# Reading a minibinder interface on a DUF985 protein

A phenylalanine on a short helical stretch stood out at this site on the target, a DUF985 domain-containing protein from Actinomycetes. In the starting design, a 78-residue minibinder with three helices, residues from helices 1 and 2 surrounded its ring. All structures and binding effects here are predictions, and experiments might show otherwise.

Target sequence: MTGIRRPATAEALDLQPHPEGGWYRETWRGEVTFRPPGYDGERATATAIYFLLTPGEESRWHVVRSAELWLWHGGGPLRLLLGGDGEQPDTRNPTELVLGTDLAAGQRPQAVVPPGVWQAARPAGDGEALVSCVVSPGFDFTDFRLLPEGNNGKAGNE

Starting binder: GYRGLTRRQRRQLRRKLAAAVEWIALIVEQAENPRQARRAFRSLMRHVRASLRSSGLSEENIEQALRELEEIFEEELQ

Predicted starting complex, target first:
């Protein structure tokens, strides 16, 4: 085991490591299900998680079939990167968004990642960032694809 | 073994088990200790159950898949 010690916030909220990086727990899975066009089965109408990134951690480049709403809750600002809808993320010139409450600086407390758009994230400041992520149609682990670890596909090439 | 799977269900099961095995490897690699790994694994199994149910698999086939994944997890954990 070579993992990072669980941060105090993750311990308090009972979060576990996410394959993309950071810490999460599913907090809600809608009981209503349906068969959305283009999916290979039923999905909940929506799912939600807590998601935590601490300094030095990142959400690695990944893509989800459904739209994903990021909702900032507290701590420091969070940089969210969008890498387009191609087979691989455009890591050289991603769109950047900053989640937080400093509206004058252009921060916004929520953002939507469109379906099929590559995304990555990391803390934008010195503190941890706590968000919720809502996926609709609801998350199925097979709708998720991580950029392979064995290349330089880590989040936020500078 | 699995019983009564349609061709579509068999394809989906194979794909979903392969994806779950990849997630298991990441859980074991990332966990600080076996207790944390087991908590993350249990969380993954809830996701796998929901996903297989959405593919229309019987509860018997779902439980078989979860047993197979648990065996893989325990081997990886050692």
């Amino acid at each position: 085991m070579t993992g990072i010690r669980r941060p105090a916030t993750a311990e308090a909220l009972d979060l576990q490591p996410h394959p993309e990086g950071g810490w999460y727990r599913e907090t809600w899975r809608g009981e209503v299900t349906f068969r959305p066009p283009g999916y290979d089965g039923e999905r909940a109408t929506a799912t939600a998680i807590y998601f935590l990134l601490t300094p030095g951690e990142e959400s690695r480049w990944h893509v989800v079939r459904s739209a994903e709403l990021w909702l900032w809750h507290g701590g420091g600002p969070l940089r969210l990167l969008l890498g387009g809808d191609g087979e691989q993320p455009d890591t050289r010139n991603p769109t950047e968004l900053v989640l937080g409450t400093d509206l004058a600086a252009g921060q916004r407390p929520q953002a939507v990642v469109p379906p099929g758009v590559w995304q990555a994230a990391r803390p934008a400041g010195d503190g941890e960032a706590l968000v919720s992520c809502v996926v609709s149609p609801g998350f199925d682990f097979t709708d998720f694809r991580l950029l392979p670890e064995g290349n330089n596909g880590k989040a936020g090439n500078e | 073994g699995y019983r009564g799977l349609t061709r579509r269900q068999r394809r989906q099961l194979r794909r979903k088990l392969a994806a779950a095995v990849e997630w298991i490897a990441l859980i074991v690699e990332q966990a600080e200790n076996p207790r944390q790994a087991r908590r993350a694994f249990r969380s993954l199994m809830r996701h796998v159950r929901a996903s297989l149910r959405s593919s229309g698999l019987s509860e018997e086939n779902i439980e078989q898949a979860l047993r197979e994944l648990e065996e893989i997890f325990e081997e990886e954990l050692q």

## The helices around target Phe141

The first variant changed binder Glu29 to Asn and Val48 to Leu, a pair that seemed unfavorable to predicted binding. Asn29, on helix 1, removed a negative charge near target Glu149 but found no steady partner. On helix 2, Leu48 met target Phe141 as valine had, while binder Ser51 lost touch with that ring. Disturbed packing may have outweighed any relief of repulsion.

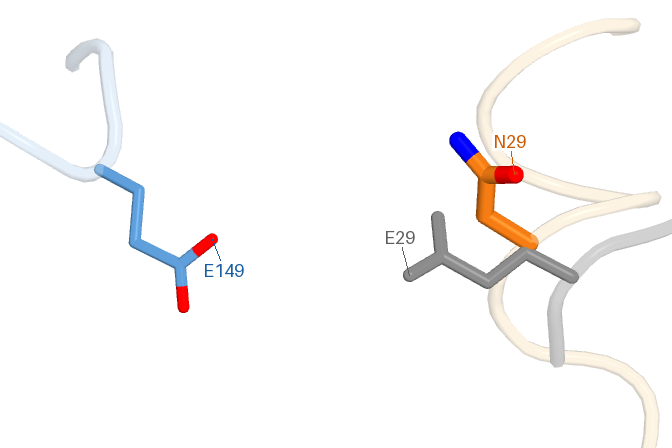
Binder Glu29 to Asn near target Glu149, with the old side chain gray, the new one orange and the target residue blue. In every panel, a dashed line is a polar contact in that particular model; the discussion ignores those that don't recur across predictions.

With Trp23 to Met on helix 1 and Leu77 to Trp on helix 3, the binder was predicted to hold the target far less firmly. Binder Trp23 had rested against target Pro19, Phe139, Phe141 and Phe144, and Leu77 against target Met1. The variant could not be placed reliably on the target, so its contacts offered no explanation.

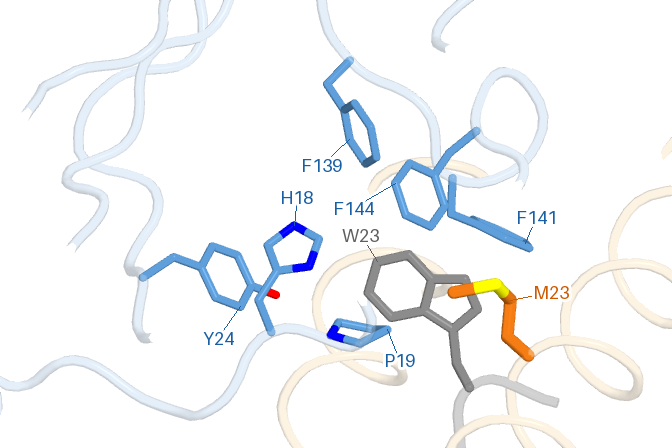
Binder Trp23 to Met, with target Pro19, Phe139, Phe141 and Phe144.

Changing binder Trp23 to Lys alone reduced predicted affinity. Of the tryptophan's four partners, lysine kept only target Phe141, and the salt bridge from binder Arg39 to target Asp14 also disappeared. A narrow, charged side chain was probably a poor match for this hydrophobic patch.

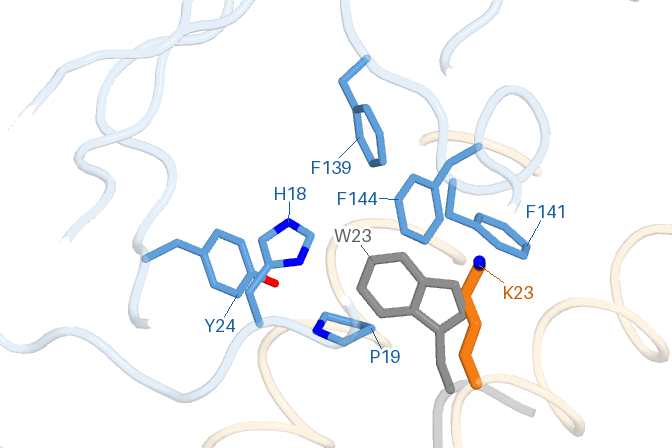
Binder Trp23 to Lys, with target Pro19, Phe139, Phe141 and Phe144.

Binder Lys16 to Ala and Val48 to Ile, again in the starting design, appeared unfavorable to modelled binding. Position 16 on helix 1 traded target Thr142 for Phe141, while Ile48 stayed against Phe141. Either the lost reach and charge of lysine or the added bulk at 48 could have been responsible.

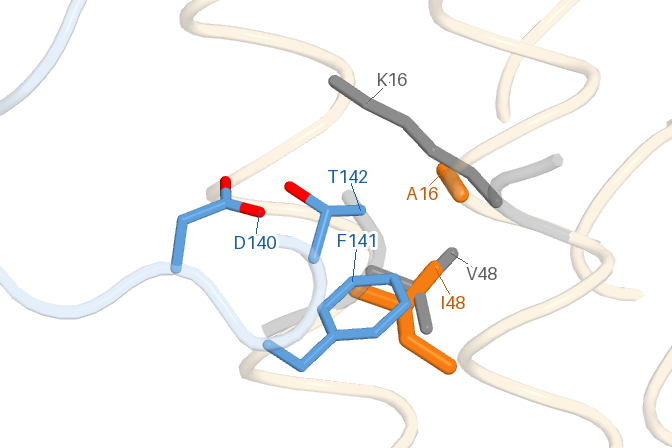
Binder Lys16 to Ala and Val48 to Ile, with target Asp140, Phe141 and Thr142.

## Helix 2 beside target Arg29 and Glu42

With Ala50 to Gln, the binder was expected to hold the target about as firmly as before. Alanine had no steady partner, whereas glutamine lay against target Arg29 and hydrogen-bonded to it. Binder Arg39, meanwhile, lost contact with target Gln16. The new bond may only have repaid the cost of shedding water, and the change was not kept.

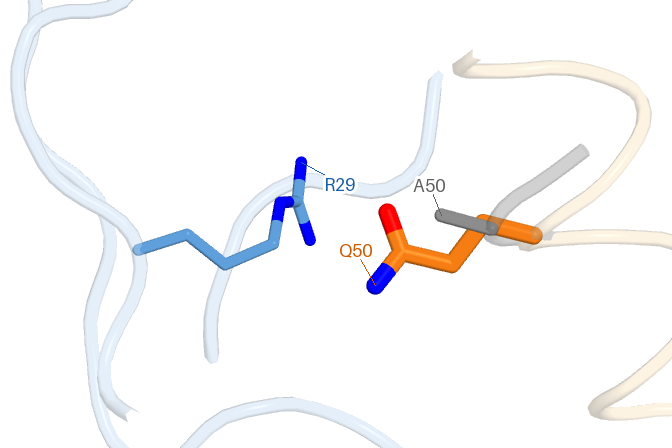
Binder Ala50 to Gln, with target Arg29.

The binder's Ser54 to Gly substitution greatly enhanced predicted affinity. Serine had simply touched target Glu42, but glycine formed a backbone-to-backbone hydrogen bond with it. Binder Ala50 also settled against target Arg29, and binder Glu29 no longer sat near the like charge of target Glu149. Removing the serine side chain may have let this part of helix 2 seat better. This became the best design so far.

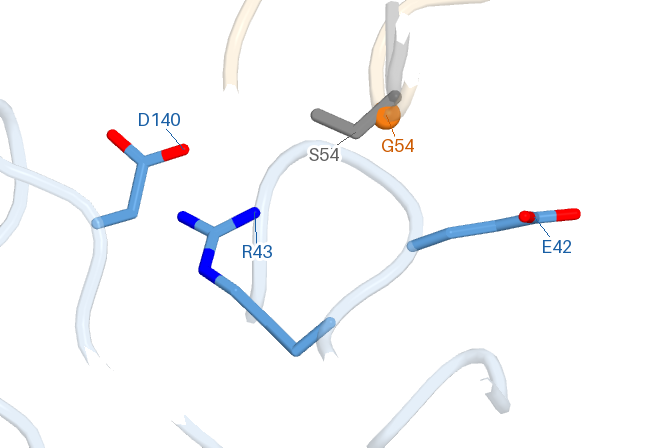
Binder Ser54 to Gly, with target Glu42, Arg43 and Asp140.

Placed in that design, binder Arg8 to Lys and Ala50 to Gln seemed strongly unfavorable to computed binding. Position 8 on helix 1 had no steady target contact in either form, and Gln50 touched target Arg29 much as alanine had. Binder His47 lost both target Glu26 and Phe139. Gln50 had been neutral earlier, but in a different background, so the loss could not be pinned on Lys8.

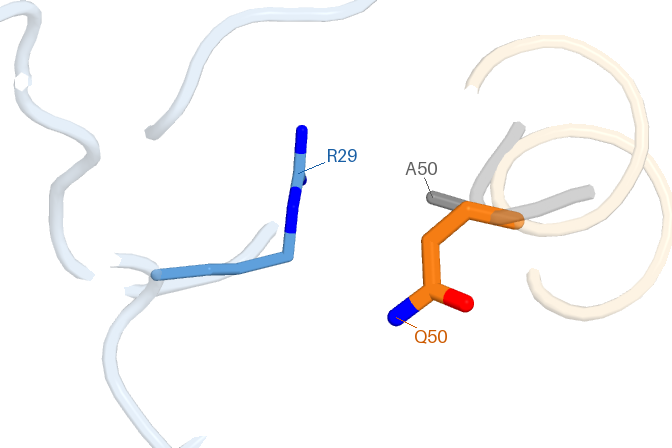
Binder Ala50 to Gln beside target Arg29.

## Helix 1 and its neighbors near target Pro17 and Pro19

With Leu26 to Tyr and Gln30 to Leu, the modelled binder held the target less firmly. Tyr26 kept target Pro19 and added Leu146. Leu30 gave up glutamine's hydrogen bond to the target Pro19 backbone, instead touching Pro17 and pairing backbones with Ile4. On binder helix 2, Gln36, Arg39 and His47 all lost packing, which may have offset those gains.

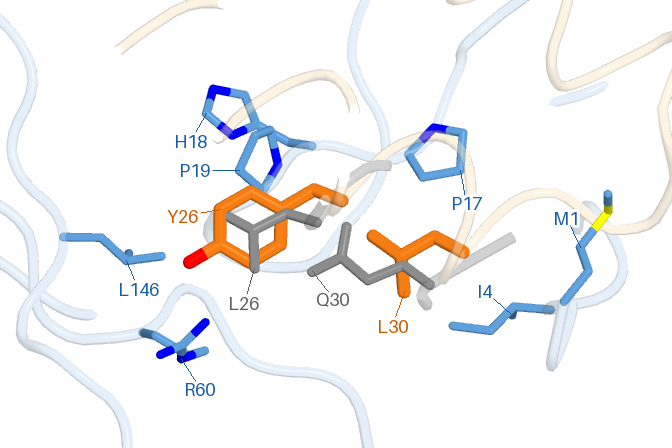
Binder Gln30 to Leu and Leu26 to Tyr, with target Ile4, Pro17, Pro19 and Leu146.

Changing binder Gln30 to Arg reduced computed affinity. Arginine replaced the bond to target Pro19 with bonds to the Ile4 and His18 backbones, and leaned on Pro17. However, binder Gln36, His47 and Ala50 lost their packing against target Trp23, Phe139 and Arg29, respectively. The local gains apparently came at the expense of helix 2.

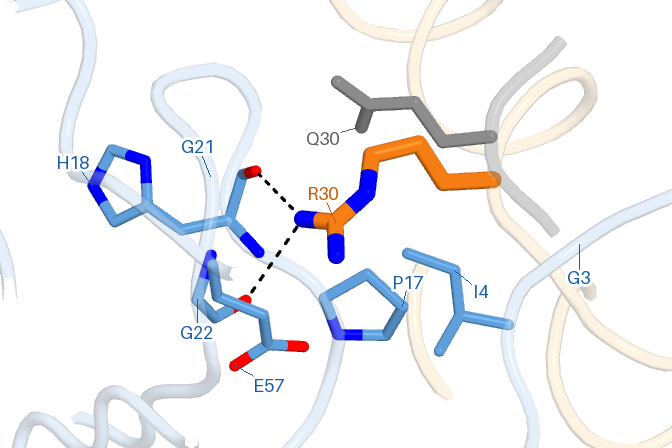
Binder Gln30 to Arg, with target Ile4, Pro17 and His18.

Binder Glu29 to Ile together with Ser43 to Asn looked strongly unfavorable to predicted binding. Ile29 lost the contact that glutamate now made with target Met1. On helix 2, Ser43 had only grazed target Gln16 and Tyr24, while asparagine hydrogen-bonded to Tyr24. Binder His47 and Ala50 again parted from target Phe139 and Arg29, though these losses did not clearly explain so large a drop.

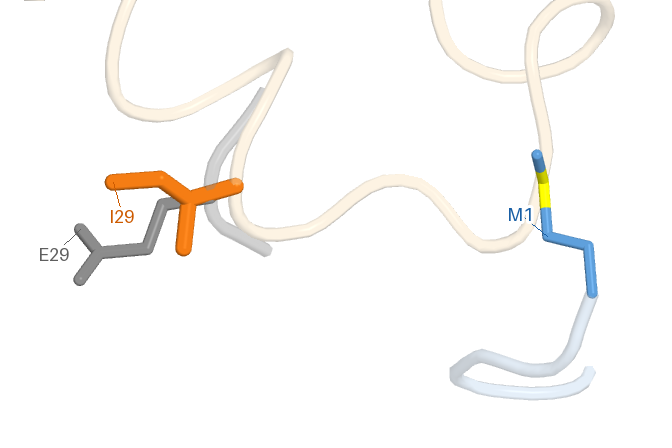
Binder Glu29 to Ile, with target Met1.

With Gln30 to Asn, the binder was predicted to hold the target far less firmly. The shorter amide touched target Pro17 but no longer bonded to the Pro19 backbone, perhaps for lack of reach. Farther away, binder Gln12 lost its bond to the target Asp40 backbone, and binder His47 exchanged packing against target Glu26 and Phe139 for a hydrogen bond to Glu26.

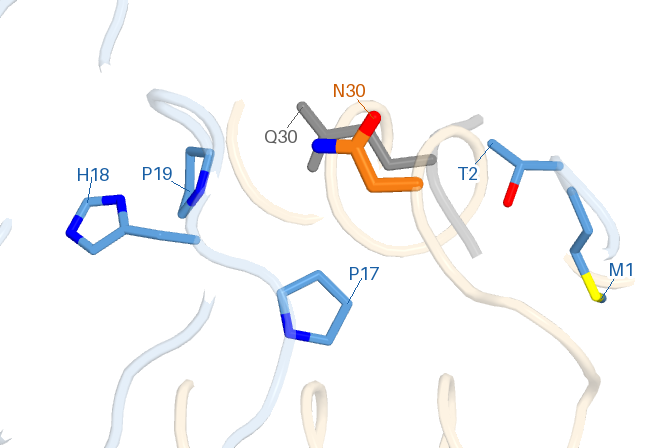
Binder Gln30 to Asn, with target Pro17, His18 and Pro19.

The binder substitutions Lys16 to Ile and Leu26 to Gln lowered expected affinity. Ile16 kept target Thr142 and added Phe141, and Gln26 stayed against target Pro19, but binder Gln30 lost its bond to that proline's backbone. The cost could have come from removing a positive charge near target Asp140 or from setting a polar group against the proline ring.

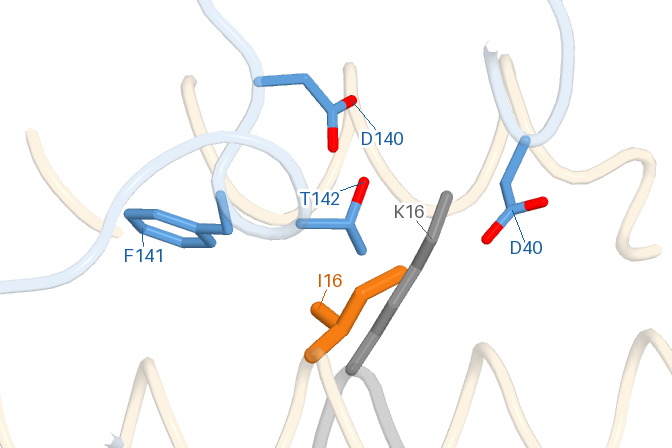
Binder Lys16 to Ile, with target Asp40, Asp140, Phe141 and Thr142.

Binder Gln30 to Arg and Leu44 to Phe, placed in the best design so far, seemed favorable to predicted binding. Arg30 left target Pro19 to touch Pro17 and Gly21 and bond to the His18 and Gly22 backbones. On helix 2, Phe44 reached target Phe141, where leucine had made no steady contact, and binder Lys16 gained a salt bridge to target Asp140. Since Arg30 alone had hurt in the same background, Phe44 made the difference, plausibly through aromatic packing, although it was never tested without Arg30. Both changes were carried forward.

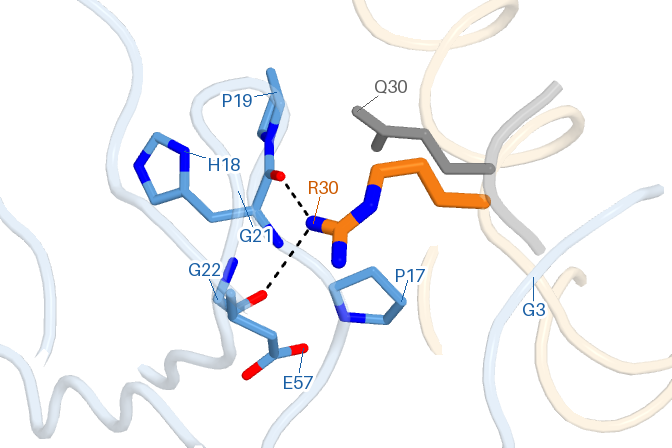
Binder Gln30 to Arg, with target Pro17, His18, Gly21 and Gly22.

## The binder loop and its flanking helices

With Glu32 to Ala and His47 to Gln, the binder was computed to hold the target more firmly. Loop position 32 shifted from target Arg5 to Ile4, a reasonable partner for a methyl group. Gln47 on helix 2 hydrogen-bonded to target Tyr24 in place of histidine's contact with Glu26. Binder Gln36 and Ala50 also recovered target Trp23 and Arg29. Either change could have driven the gain, and both were kept.

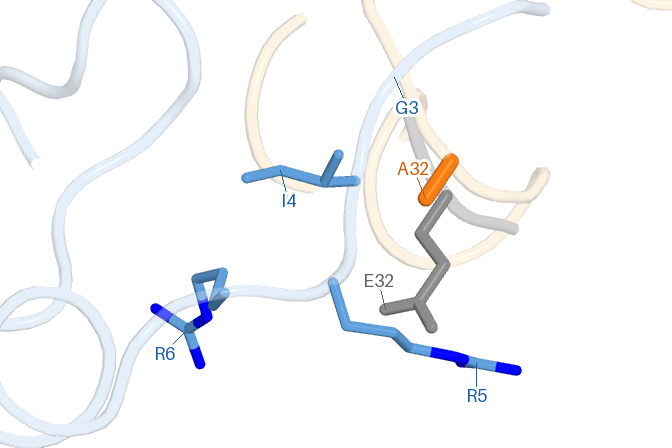
Binder Glu32 to Ala, with target Gly3, Ile4, Arg5 and Arg6.

Changing binder Ala20 to Met and Ala32 to Thr sharply reduced predicted affinity. Met20 on helix 1 still met target Phe141, and Thr32 touched target Gly3 as well as Ile4. Yet binder Ala31 lost its backbone bond to Gly3, and binder Gln36 and Ala50 lost target Pro17 and Arg29. Extra bulk at one or both positions may have shifted the binder.

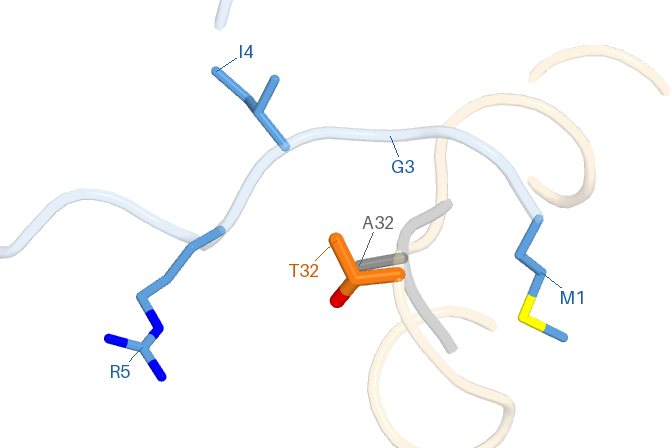
Binder Ala32 to Thr, with target Met1, Gly3, Ile4 and Arg5.

Binder Gly54 to Tyr appeared inconsequential for modelled binding. Tyrosine gave up the backbone bond to target Glu42, but lay against Glu42 and Arg43 and hydrogen-bonded to target Arg29. The position evidently had room for a large residue, whose contacts may have made up for the lost bond. Gly54 stayed.

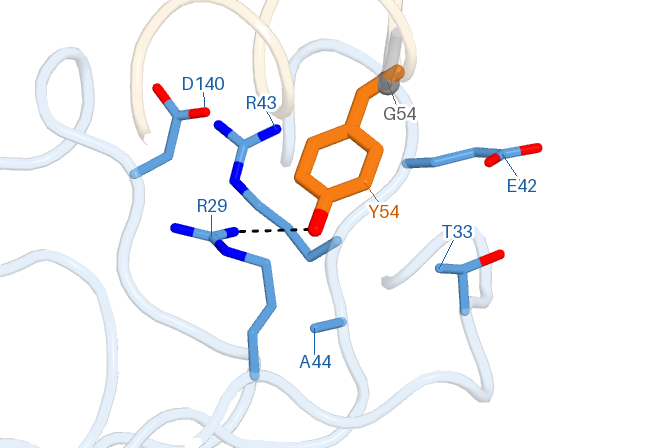
Binder Gly54 to Tyr, with target Arg29, Glu42 and Arg43.

With Trp23 to Leu and Arg30 to Ile, the binder was predicted to hold the target about as firmly. Leu23 retained target Pro19 and Phe141 but lost His18, Phe139 and Phe144. Arg30, by now against target Pro19 and near the like charge of Arg60, gave way to an isoleucine touching target Pro17. Reduced repulsion may have balanced reduced packing, or leucine may have covered enough of the patch. Neither change was kept.

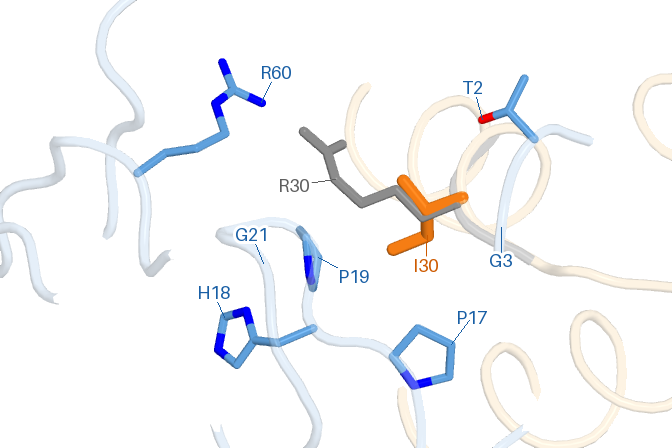
Binder Arg30 to Ile, with target Pro17, Pro19 and Arg60.

The Ala31 to Leu substitution in the binder loop greatly reduced computed affinity. Alanine had touched target Met1 and paired backbones with Gly3, whereas leucine turned to target Arg6 and Pro17. Binder Glu29 also lost its backbone bonds to target Thr2. The larger side chain probably kept the loop from lying closely along the target's N-terminus.

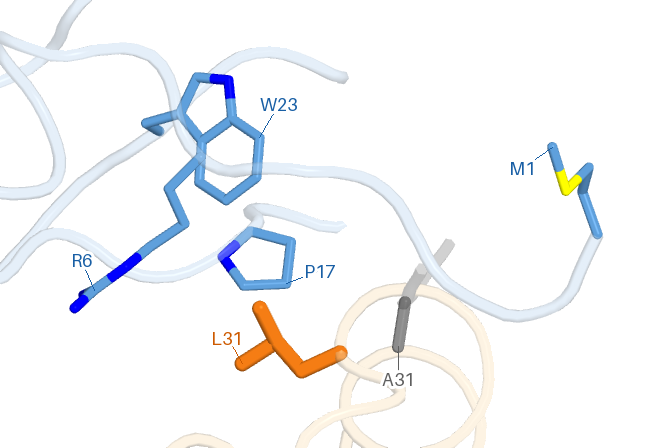
Binder Ala31 to Leu, with target Met1, Arg6, Pro17 and Trp23.

## The whole interface

The best design overall carried Gln30 to Arg, Glu32 to Ala, Leu44 to Phe, His47 to Gln and Ser54 to Gly. It was predicted to bind far better than the start, with a confidently modelled interface.

Final binder: GYRGLTRRQRRQLRRKLAAAVEWIALIVERAANPRQARRAFRSFMRQVRASLRGSGLSEENIEQALRELEEIFEEELQ

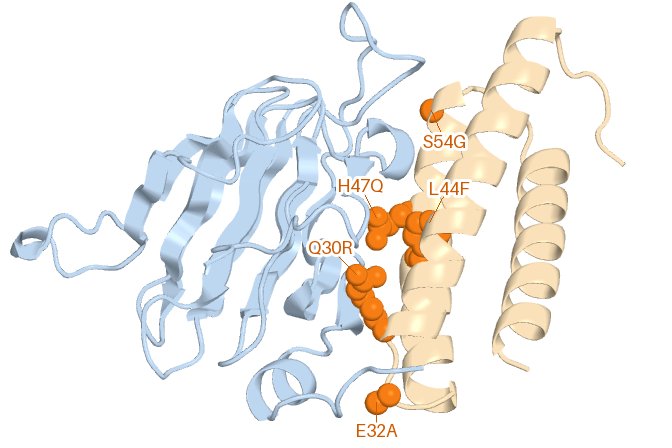
The final complex, with the target pale blue, the binder pale orange and side chains that differ from the start as orange spheres.

The predictions favored a largely hydrophobic enclosure for target Phe141, built from binder Ala19, Ala20, Trp23, Phe44 and Val48. Position 23 suited tryptophan, with leucine tolerated in one pairing. Around this center, binder Arg15 and Lys16 paired with target Asp40 and Asp140, while binder Gln47 and Ser51 hydrogen-bonded to target Tyr24 and Asp140.

At the edges, they favored small loop residues at binder 31 and 32, where the backbone ran along the target's N-terminus, and glycine or tyrosine over serine at 54. They argued against lysine at binder 23, leucine at 31 and asparagine at 30, with arginine at 30 favored only alongside Phe44. Enlarging binder 20, 32 or 48, or replacing Lys16, also fared poorly, though only tested in pairs. A new local contact was seldom enough when packing or backbone bonds were lost elsewhere.